An arginine on a β-strand reaches into an otherwise largely helical binding site on the target, a bacterial stress-response A/B barrel domain-containing protein. An 84-residue minibinder faced this site with two helices and the loop between them. The structures and binding effects described here were all computed, and none was measured.

Target sequence: MIKHIVMWKFKDDAAEADKLEMKRQLEALKGVTPTLIDIEVGLDVLGSDQSKDIVLYSEFASMEDLTAYATHPAHLKVGELVKTLVCERMCVDYEV

Starting binder: SLRAAIRYYKRNLPIVEQAMEAQRANFRAMQAAKKSKGQKPNEKMTADDDVHPILWDVFAMYRRELPRAERDLRTGKSSAAANS

The two are predicted to dock like this:
Amino acid sequence: MIKHIVMWKFKDDAAEADKLEMKRQLEALKGVTPTLIDIEVGLDVLGSDQSKDIVLYSEFASMEDLTAYATHPAHLKVGELVKTLVCERMCVDYEV
Amino acid sequence: SLRAAIRYYKRNLPIVEQAMEAQRANFRAMQAAKKSKGQKPNEKMTADDDVHPILWDVFAMYRRELPRAERDLRTGKSSAAANS
């Protein structure tokens, strides 16, 4: 099983409604992209100097399944919104 | 197995490359449409900058791991045993 974890920071001008829309569209990929086993998107509540702003947690059976998700049109369409809102991205991909 | 991993890498690398190129082509088309409407394109952004980061991530992984796996198969080494 592959865990795909992504963290972002928002641009200074990102509207709160758009942040909530990003969360909603990402989570809606469950059941749309067939290889996505589970997904959770969380907005940061701590807000410290070391905090990022939003996190994606997702699960896949294999790297092949992650690749199918990565190239899926529905995911790439959500990515068009995401790229207008974020300025930093960090990720970890690990096997369990 | 190394052979199974090599087969998966060889299958998926061109799929990722095609998706990346489709995004580059879409970016270039959007920039061309802006010029035809007299709008100024964003000159700080390239077609590569528009490609979704996850595509770059998986592309970089396959590009790195395929030749490593092929070398290990030829030399009888296991990548898992050599993990440091």
């Amino acid at each position: 099983m592959i865990k795909h974890i992504v963290m972002w920071k928002f641009k200074d001008d990102a509207a709160e409604a758009d942040k909530l829309e990003m969360k909603r569209q990402l989570e809606a990929l469950k059941g749309v992209t067939p290889t996505l086993i589970d997904i959770e998107v969380g907005l940061d509540v701590l807000g410290s100097d070391q905090s990022k702003d939003i996190v994606l947690y997702s699960e896949f059976a294999s790297m092949e399944d992650l690749t199918a998700y990565a190239t899926h049109p529905a995911h790439l369409k959500v990515g068009e919104l995401v790229k207008t809102l974020v300025c930093e991205r960090m990720c970890v991909d690990y096997e369990v | 197995s190394l052979r199974a991993a090599i087969r998966y890498y060889k299958r998926n690398l061109p799929i990722v490359e095609q998706a990346m190129e489709a995004q580059r082509a879409n970016f270039r088309a959007m920039q061309a449409a802006k010029k035809s409407k007299g709008q100024k394109p964003n000159e700080k952004m390239t077609a590569d900058d528009d490609v979704h980061p996850i595509l770059w991530d998986v592309f970089a992984m396959y590009r790195r791991e395929l030749p490593r796996a092929e070398r290990d198969l030829r030399t009888g080494k296991s990548s898992a045993a050599a993990n440091s």

The first candidate carried L55Y in the binder's second helix, where Leu55 lay against the target's Ala70, Thr71 and Leu76. The result was a large predicted loss. No reliable bound arrangement emerged, perhaps because a tyrosine ring was too bulky to sit so close to the target's helices.

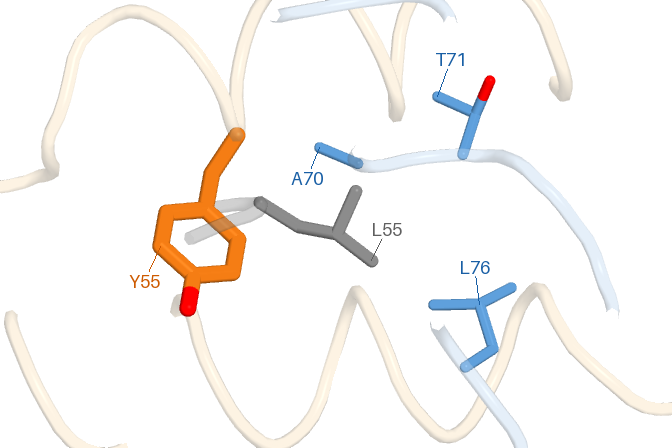
L55Y beside target Ala70, Thr71 and Leu76, with the old side chain in gray, the new one in orange and target residues in blue. In every panel, a dashed line is a polar contact in that particular model; the text counts only contacts that most of the models share.

P53V+V58I altered the same helix at Pro53, which rested on the target's Arg89, and at Val58, which grazed its Thr67. The pair was predicted to be strongly deleterious, and the binder could not be placed with confidence. Proline may help start this helix, and isoleucine may crowd the interface, but the two effects could not be separated.

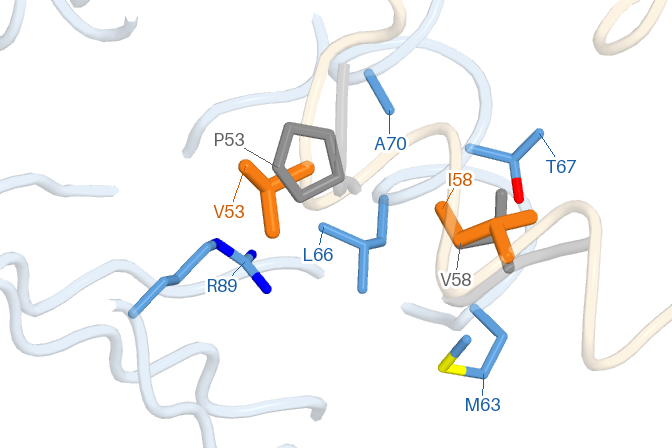
P53V+V58I with target Met63, Leu66, Thr67, Ala70 and Arg89.

I54V shortened binder Ile54, which contacted the target's His4, Tyr69 and Ala70. A predicted loss followed, leaving no dependable model of the complex. Valine probably filled less of the space while offering no new interaction in return.

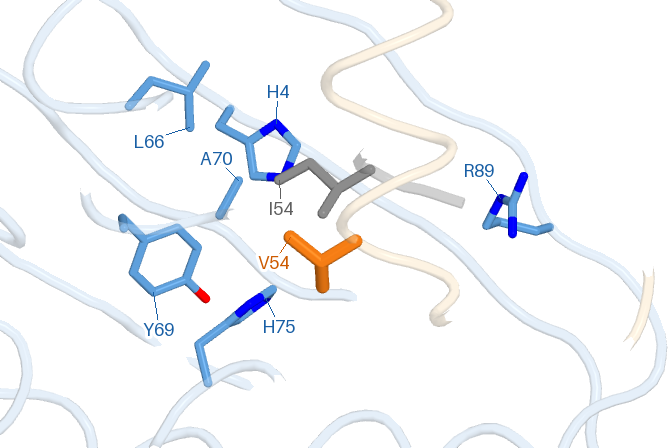
I54V among target His4, Leu66, Tyr69, Ala70, His75 and Arg89.

A turn further along, D57Q neutralized binder Asp57, a salt-bridge partner of target Arg89. This mutation was predicted to be neutral, and the parent sequence was retained. Glutamine only brushed the target's Arg89 and Cys91, suggesting that this salt bridge was dispensable.

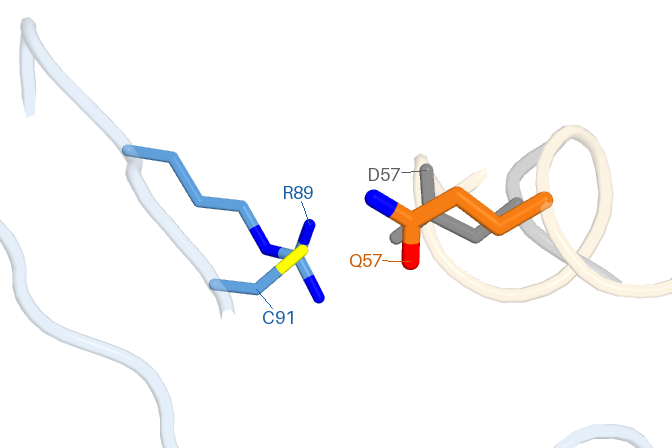
D57Q next to target Arg89 and Cys91.

In the binder's loop, D50T replaced an aspartate that paired with the target's Lys83 but also sat near the like-charged Glu80. The change was predicted to be deleterious. The binding mode became uncertain, and threonine may have surrendered the salt bridge without supplying enough surface to compensate.

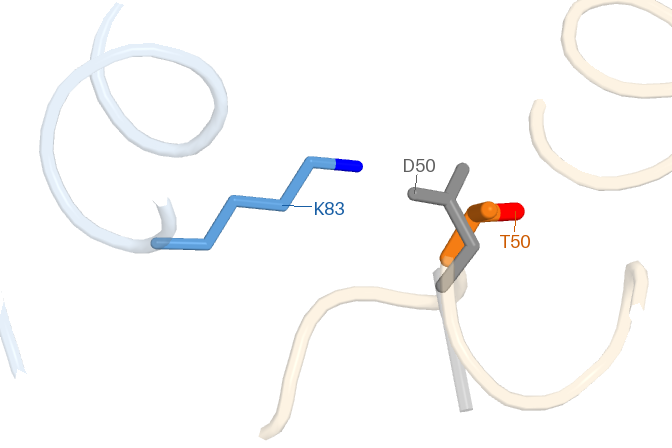
D50T near target Lys83.

D50F put an aromatic ring in place of that same aspartate, between the target's Glu80 and Lys83. It produced a predicted gain and became the parent sequence. Phe50 lay against target Glu80, while binder Gln23 picked up target Leu76 and the backbone of binder Asp49 hydrogen-bonded to target Lys83. Since threonine had also removed the charge, the benefit more likely came from the ring's packing than from relief of repulsion alone.

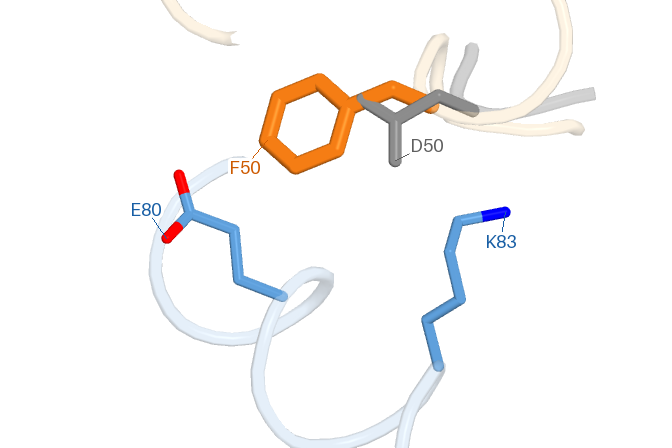
D50F with target Glu80 and Lys83.

On this background, D57E added a methylene to the binder aspartate that bridged to target Arg89. The predicted loss was large, and no convincing complex formed in the model. A longer acid might approach the target's Asp93 unfavorably, which would fit the tolerance of uncharged glutamine, though no contacts were available to confirm it.

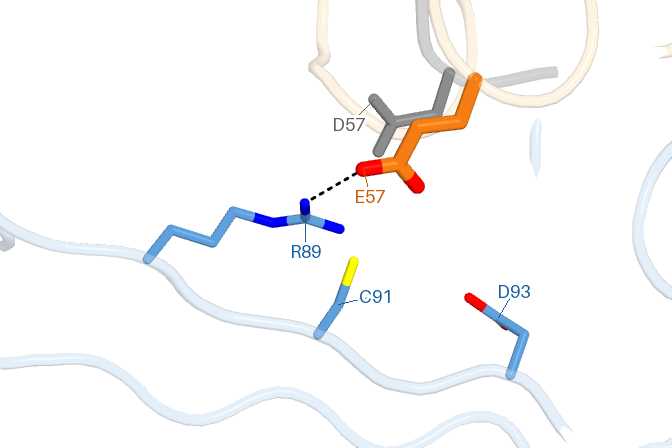
D57E alongside target Arg89, Cys91 and Asp93.

L55V placed a smaller, β-branched residue where binder Leu55 met the target's Ala70, Thr71 and Leu76. It was predicted to be highly deleterious. The binder had no well-defined placement, plausibly because valine could not span the three residues and is less comfortable in a helix.

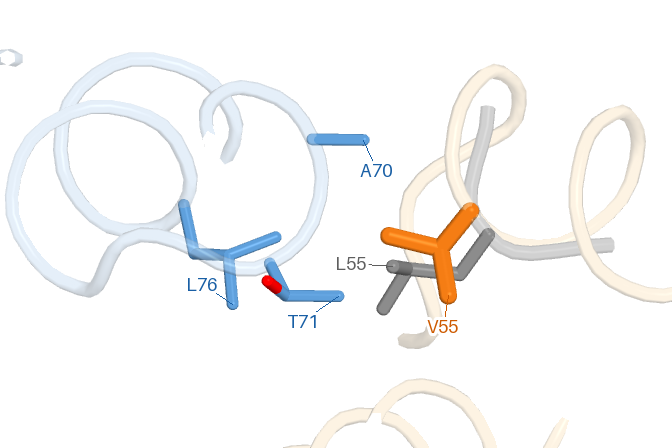
L55V laid onto the earlier design's pose, with target Ala70, Thr71 and Leu76.

Further along the second helix, M61F replaced a methionine that made only glancing contact with target Met63. This brought a predicted gain, and the mutation was carried forward. Phe61 packed against that methionine, although binder Tyr8 lost a hydrogen bond to its backbone. A broad, rigid ring is a good partner for a sulfur-containing side chain, and it probably made a marginal contact useful.

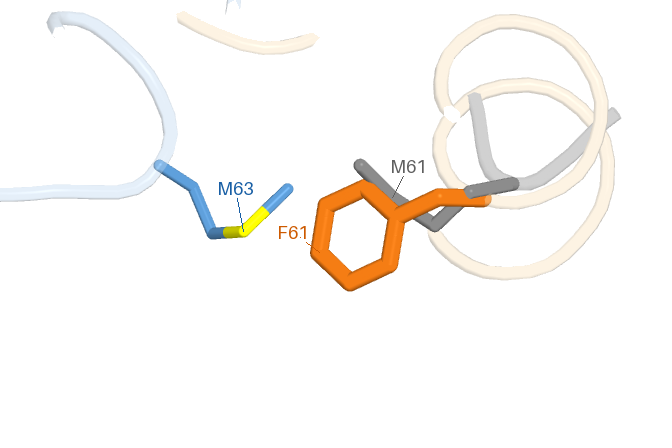
M61F beside target Met63.

V51W+I54N combined a loop mutation at Val51, which skimmed target Lys83, with a polar replacement for Ile54, which sat against the target's His4, Tyr69 and Ala70. Together they gave a large predicted loss and no trustworthy pose. Either the bulk of tryptophan or a poorly satisfied asparagine amide could have been responsible.

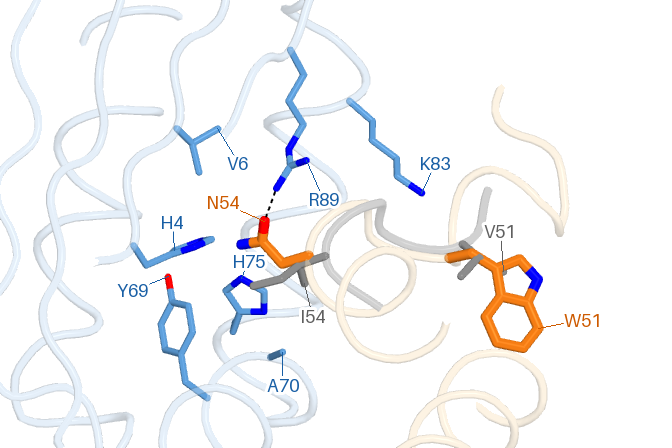
V51W+I54N with target His4, Val6, Tyr69, Ala70, His75, Lys83 and Arg89.

In the binder's first helix, Q23M exchanged a glutamine lying on target Leu76 for methionine. The candidate showed a large predicted loss. Met23 still touched that leucine, but binder Leu55 no longer did, and binder His52 left the target's His75 for its Gly79 and the backbone of Leu76. The mutation seems to have shifted neighboring contacts at a cost that the new ones did not repay.

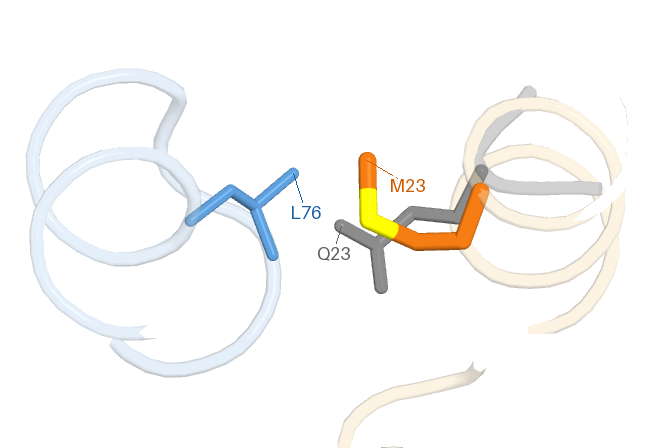
Q23M against target Leu76.

L55H introduced an imidazole at the binder leucine covering the target's Ala70, Thr71 and Leu76. This was predicted to be strongly deleterious. His55 kept the first two contacts and hydrogen-bonded to the alanine's backbone, but it did not pack against Leu76. The polar bond was apparently a poor substitute for leucine's nonpolar fit.

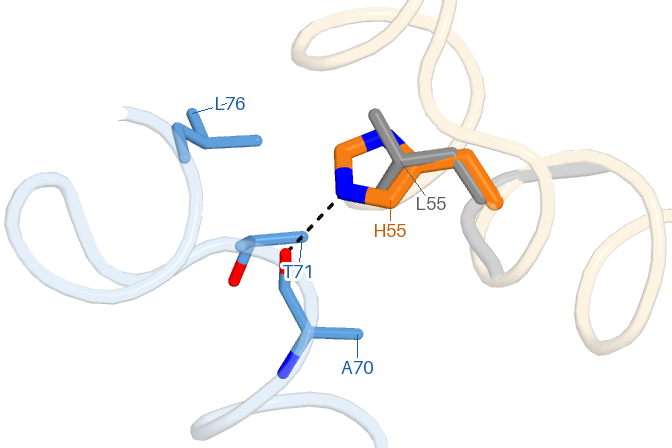
L55H with target Ala70, Thr71 and Leu76.

I54D put a negative charge where binder Ile54 touched the target's His4, Tyr69 and Ala70. The mutation was predicted to be beneficial and joined the parent sequence. Asp54 hydrogen-bonded to the target's His4 and His75, packed against the latter and formed a salt bridge with Arg89, while binder Val58 settled onto target Ala70. Although isoleucine had occupied it, this pocket offered hydrogen-bond donors and a positive charge, which probably repaid the cost of taking a carboxylate out of water.

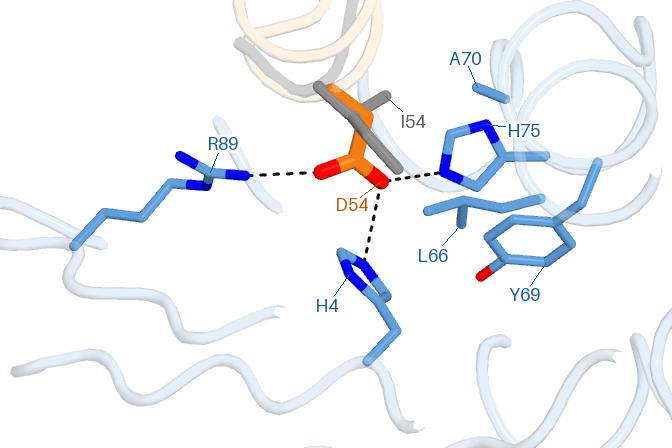
I54D among target His4, Leu66, Tyr69, Ala70, His75 and Arg89.

V58L enlarged the binder valine now resting on target Ala70. Predicted binding was essentially unchanged, so valine stayed. Leu58 contacted target Thr67 instead, and binder Tyr8 lost its packing against target Glu64, which looked like a redistribution of contacts with no net benefit.

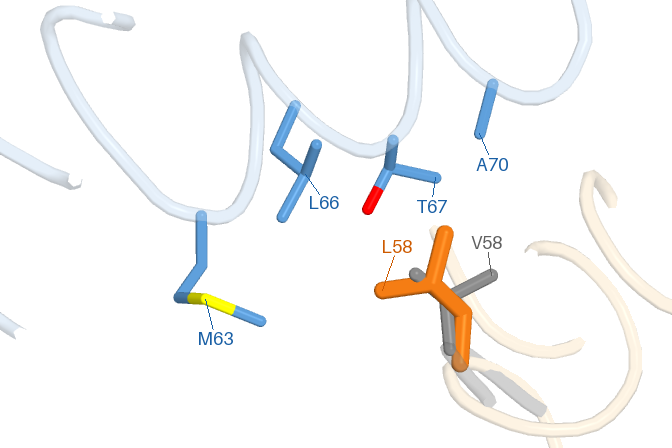
V58L near target Met63, Leu66, Thr67 and Ala70.

Y8K+N26K added two lysines to the first helix, where Tyr8 lay on the target's Met63 and Glu64 and Asn26 had no consistent partner. The outcome was a predicted gain, and both were kept. Lys8 packed against target Glu64, and Lys26 formed a salt bridge with target Glu80 despite the target's nearby Lys77. Binder Val58 also reached target Leu66, while binder Asn12 lost a hydrogen bond to Glu64. Positive charge near two glutamates is a plausible explanation, but neither lysine was tested alone.

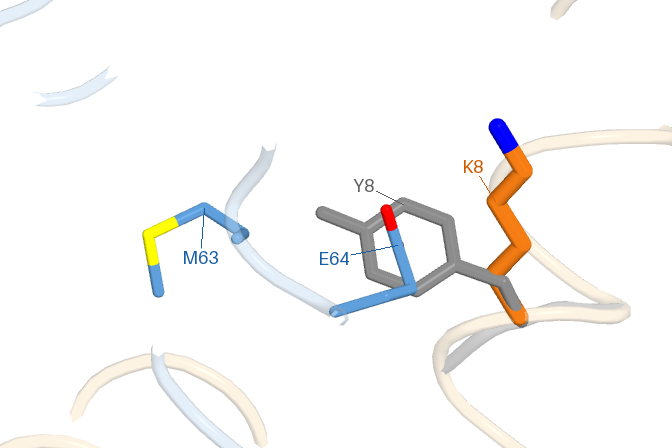
The Y8K mutation with target Met63 and Glu64.

L55F set a nonpolar ring at the binder's contact with target Ala70, Thr71 and Leu76. A large predicted loss resulted, with the complex left unresolved. Taken with tyrosine, valine and histidine, this suggested that leucine's shape mattered and that hydrophobicity alone was insufficient.

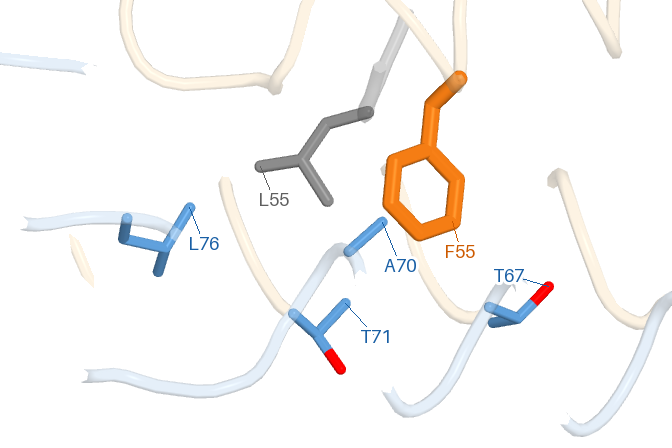
L55F beside target Thr67, Ala70, Thr71 and Leu76.

Q23P substituted proline for the first-helix glutamine that leaned on target Leu76. It was predicted to be severely deleterious. Pro23 made no persistent contact, binder Phe50 came off target Glu80, and binder Asp54 lost its hydrogen bond to target His4. Proline may have distorted the helix, and, as with methionine here, the disturbance extended to other residues.

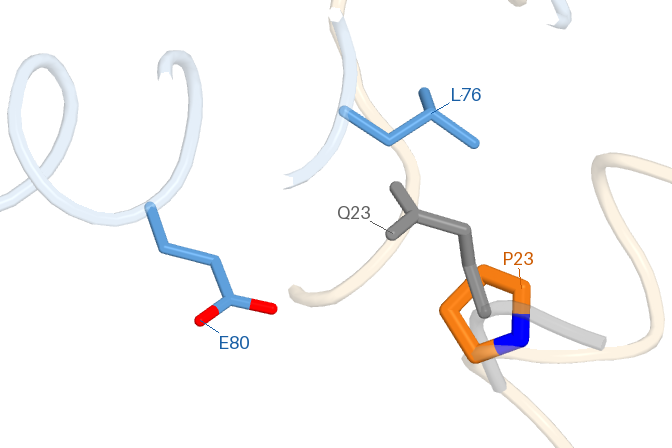
Q23P with target Leu76 and Glu80.

F61Y added a hydroxyl to the binder ring lying on target Met63. The prediction showed neither gain nor loss, and phenylalanine was retained. Tyr61 preserved the contact, although binder Val58 slipped off target Leu66, so the ring itself was probably the useful feature.

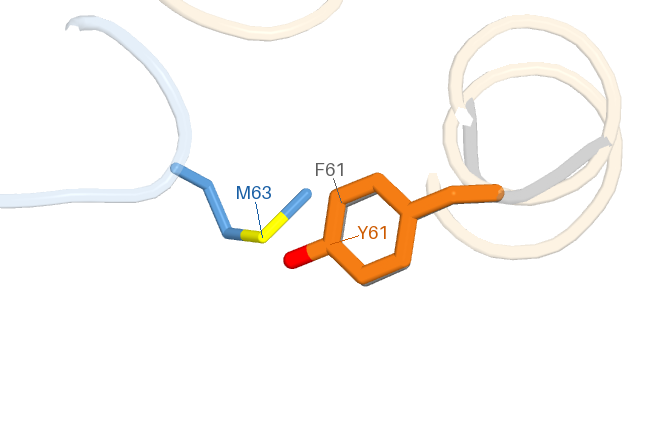
F61Y next to target Met63.

H52N changed the binder's loop histidine, which hydrogen-bonded to target His75 and packed against both it and Leu76. The candidate was predicted to be neutral and was not adopted. Asn52 kept only the leucine contact. Binder Asp54 may have engaged His75 well enough to make a second partner unnecessary.

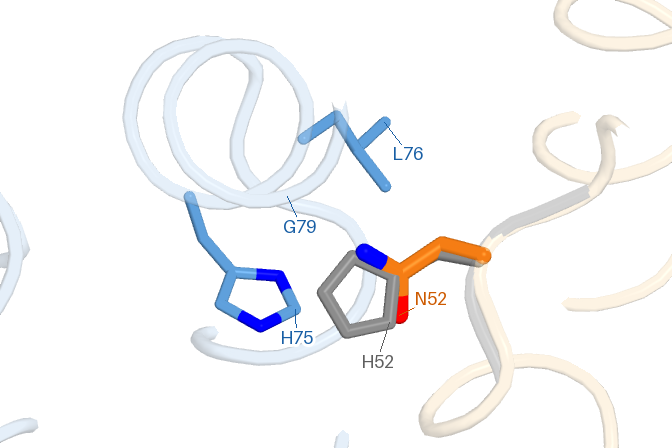
H52N near target His75, Leu76 and Gly79.

The best design overall carried Y8K+N26K+D50F+I54D+M61F, with a confidently modelled interface and a large predicted gain over the start.

Final binder: SLRAAIRKYKRNLPIVEQAMEAQRAKFRAMQAAKKSKGQKPNEKMTADDFVHPDLWDVFAFYRRELPRAERDLRTGKSSAAANS

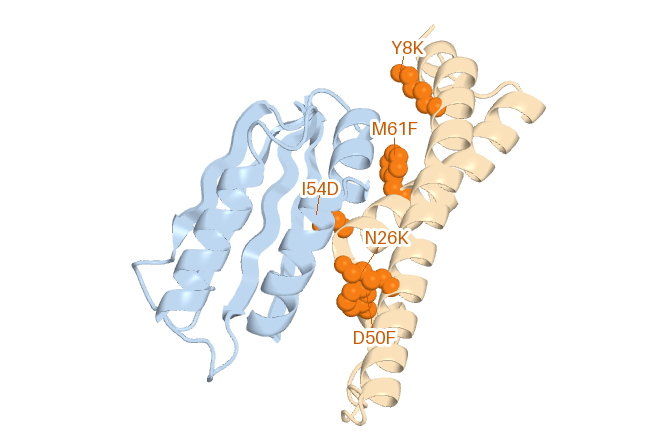
The whole final complex, with the target in pale blue, the binder in pale orange and side chains that differ from the start as orange spheres.

For this target, the predictions favored a binder centered on two adjacent residues with different chemistry: Asp54, offering a carboxylate to the target's His4, His75 and Arg89, and Leu55, fitted against its Ala70, Thr71 and Leu76. Aromatic rings were preferred on either side, with phenylalanine at binder position 50 against target Glu80, and phenylalanine or tyrosine at 61 against target Met63. On the first helix, the models favored keeping Gln23 on target Leu76 and placing lysines, as a pair, at 8 and 26 near the target's glutamates.

There was some latitude at binder positions 52, 57 and 58, which accepted asparagine, glutamine and leucine, respectively. The predictions argued against rings or valine at 55, methionine or proline at 23, glutamate at 57, threonine at 50 and valine at 54, as well as the P53V+V58I and V51W+I54N combinations. Resemblance to the old side chain was a poor guide to predicted binding, and the shape and chemistry of the facing target residues appeared to matter more.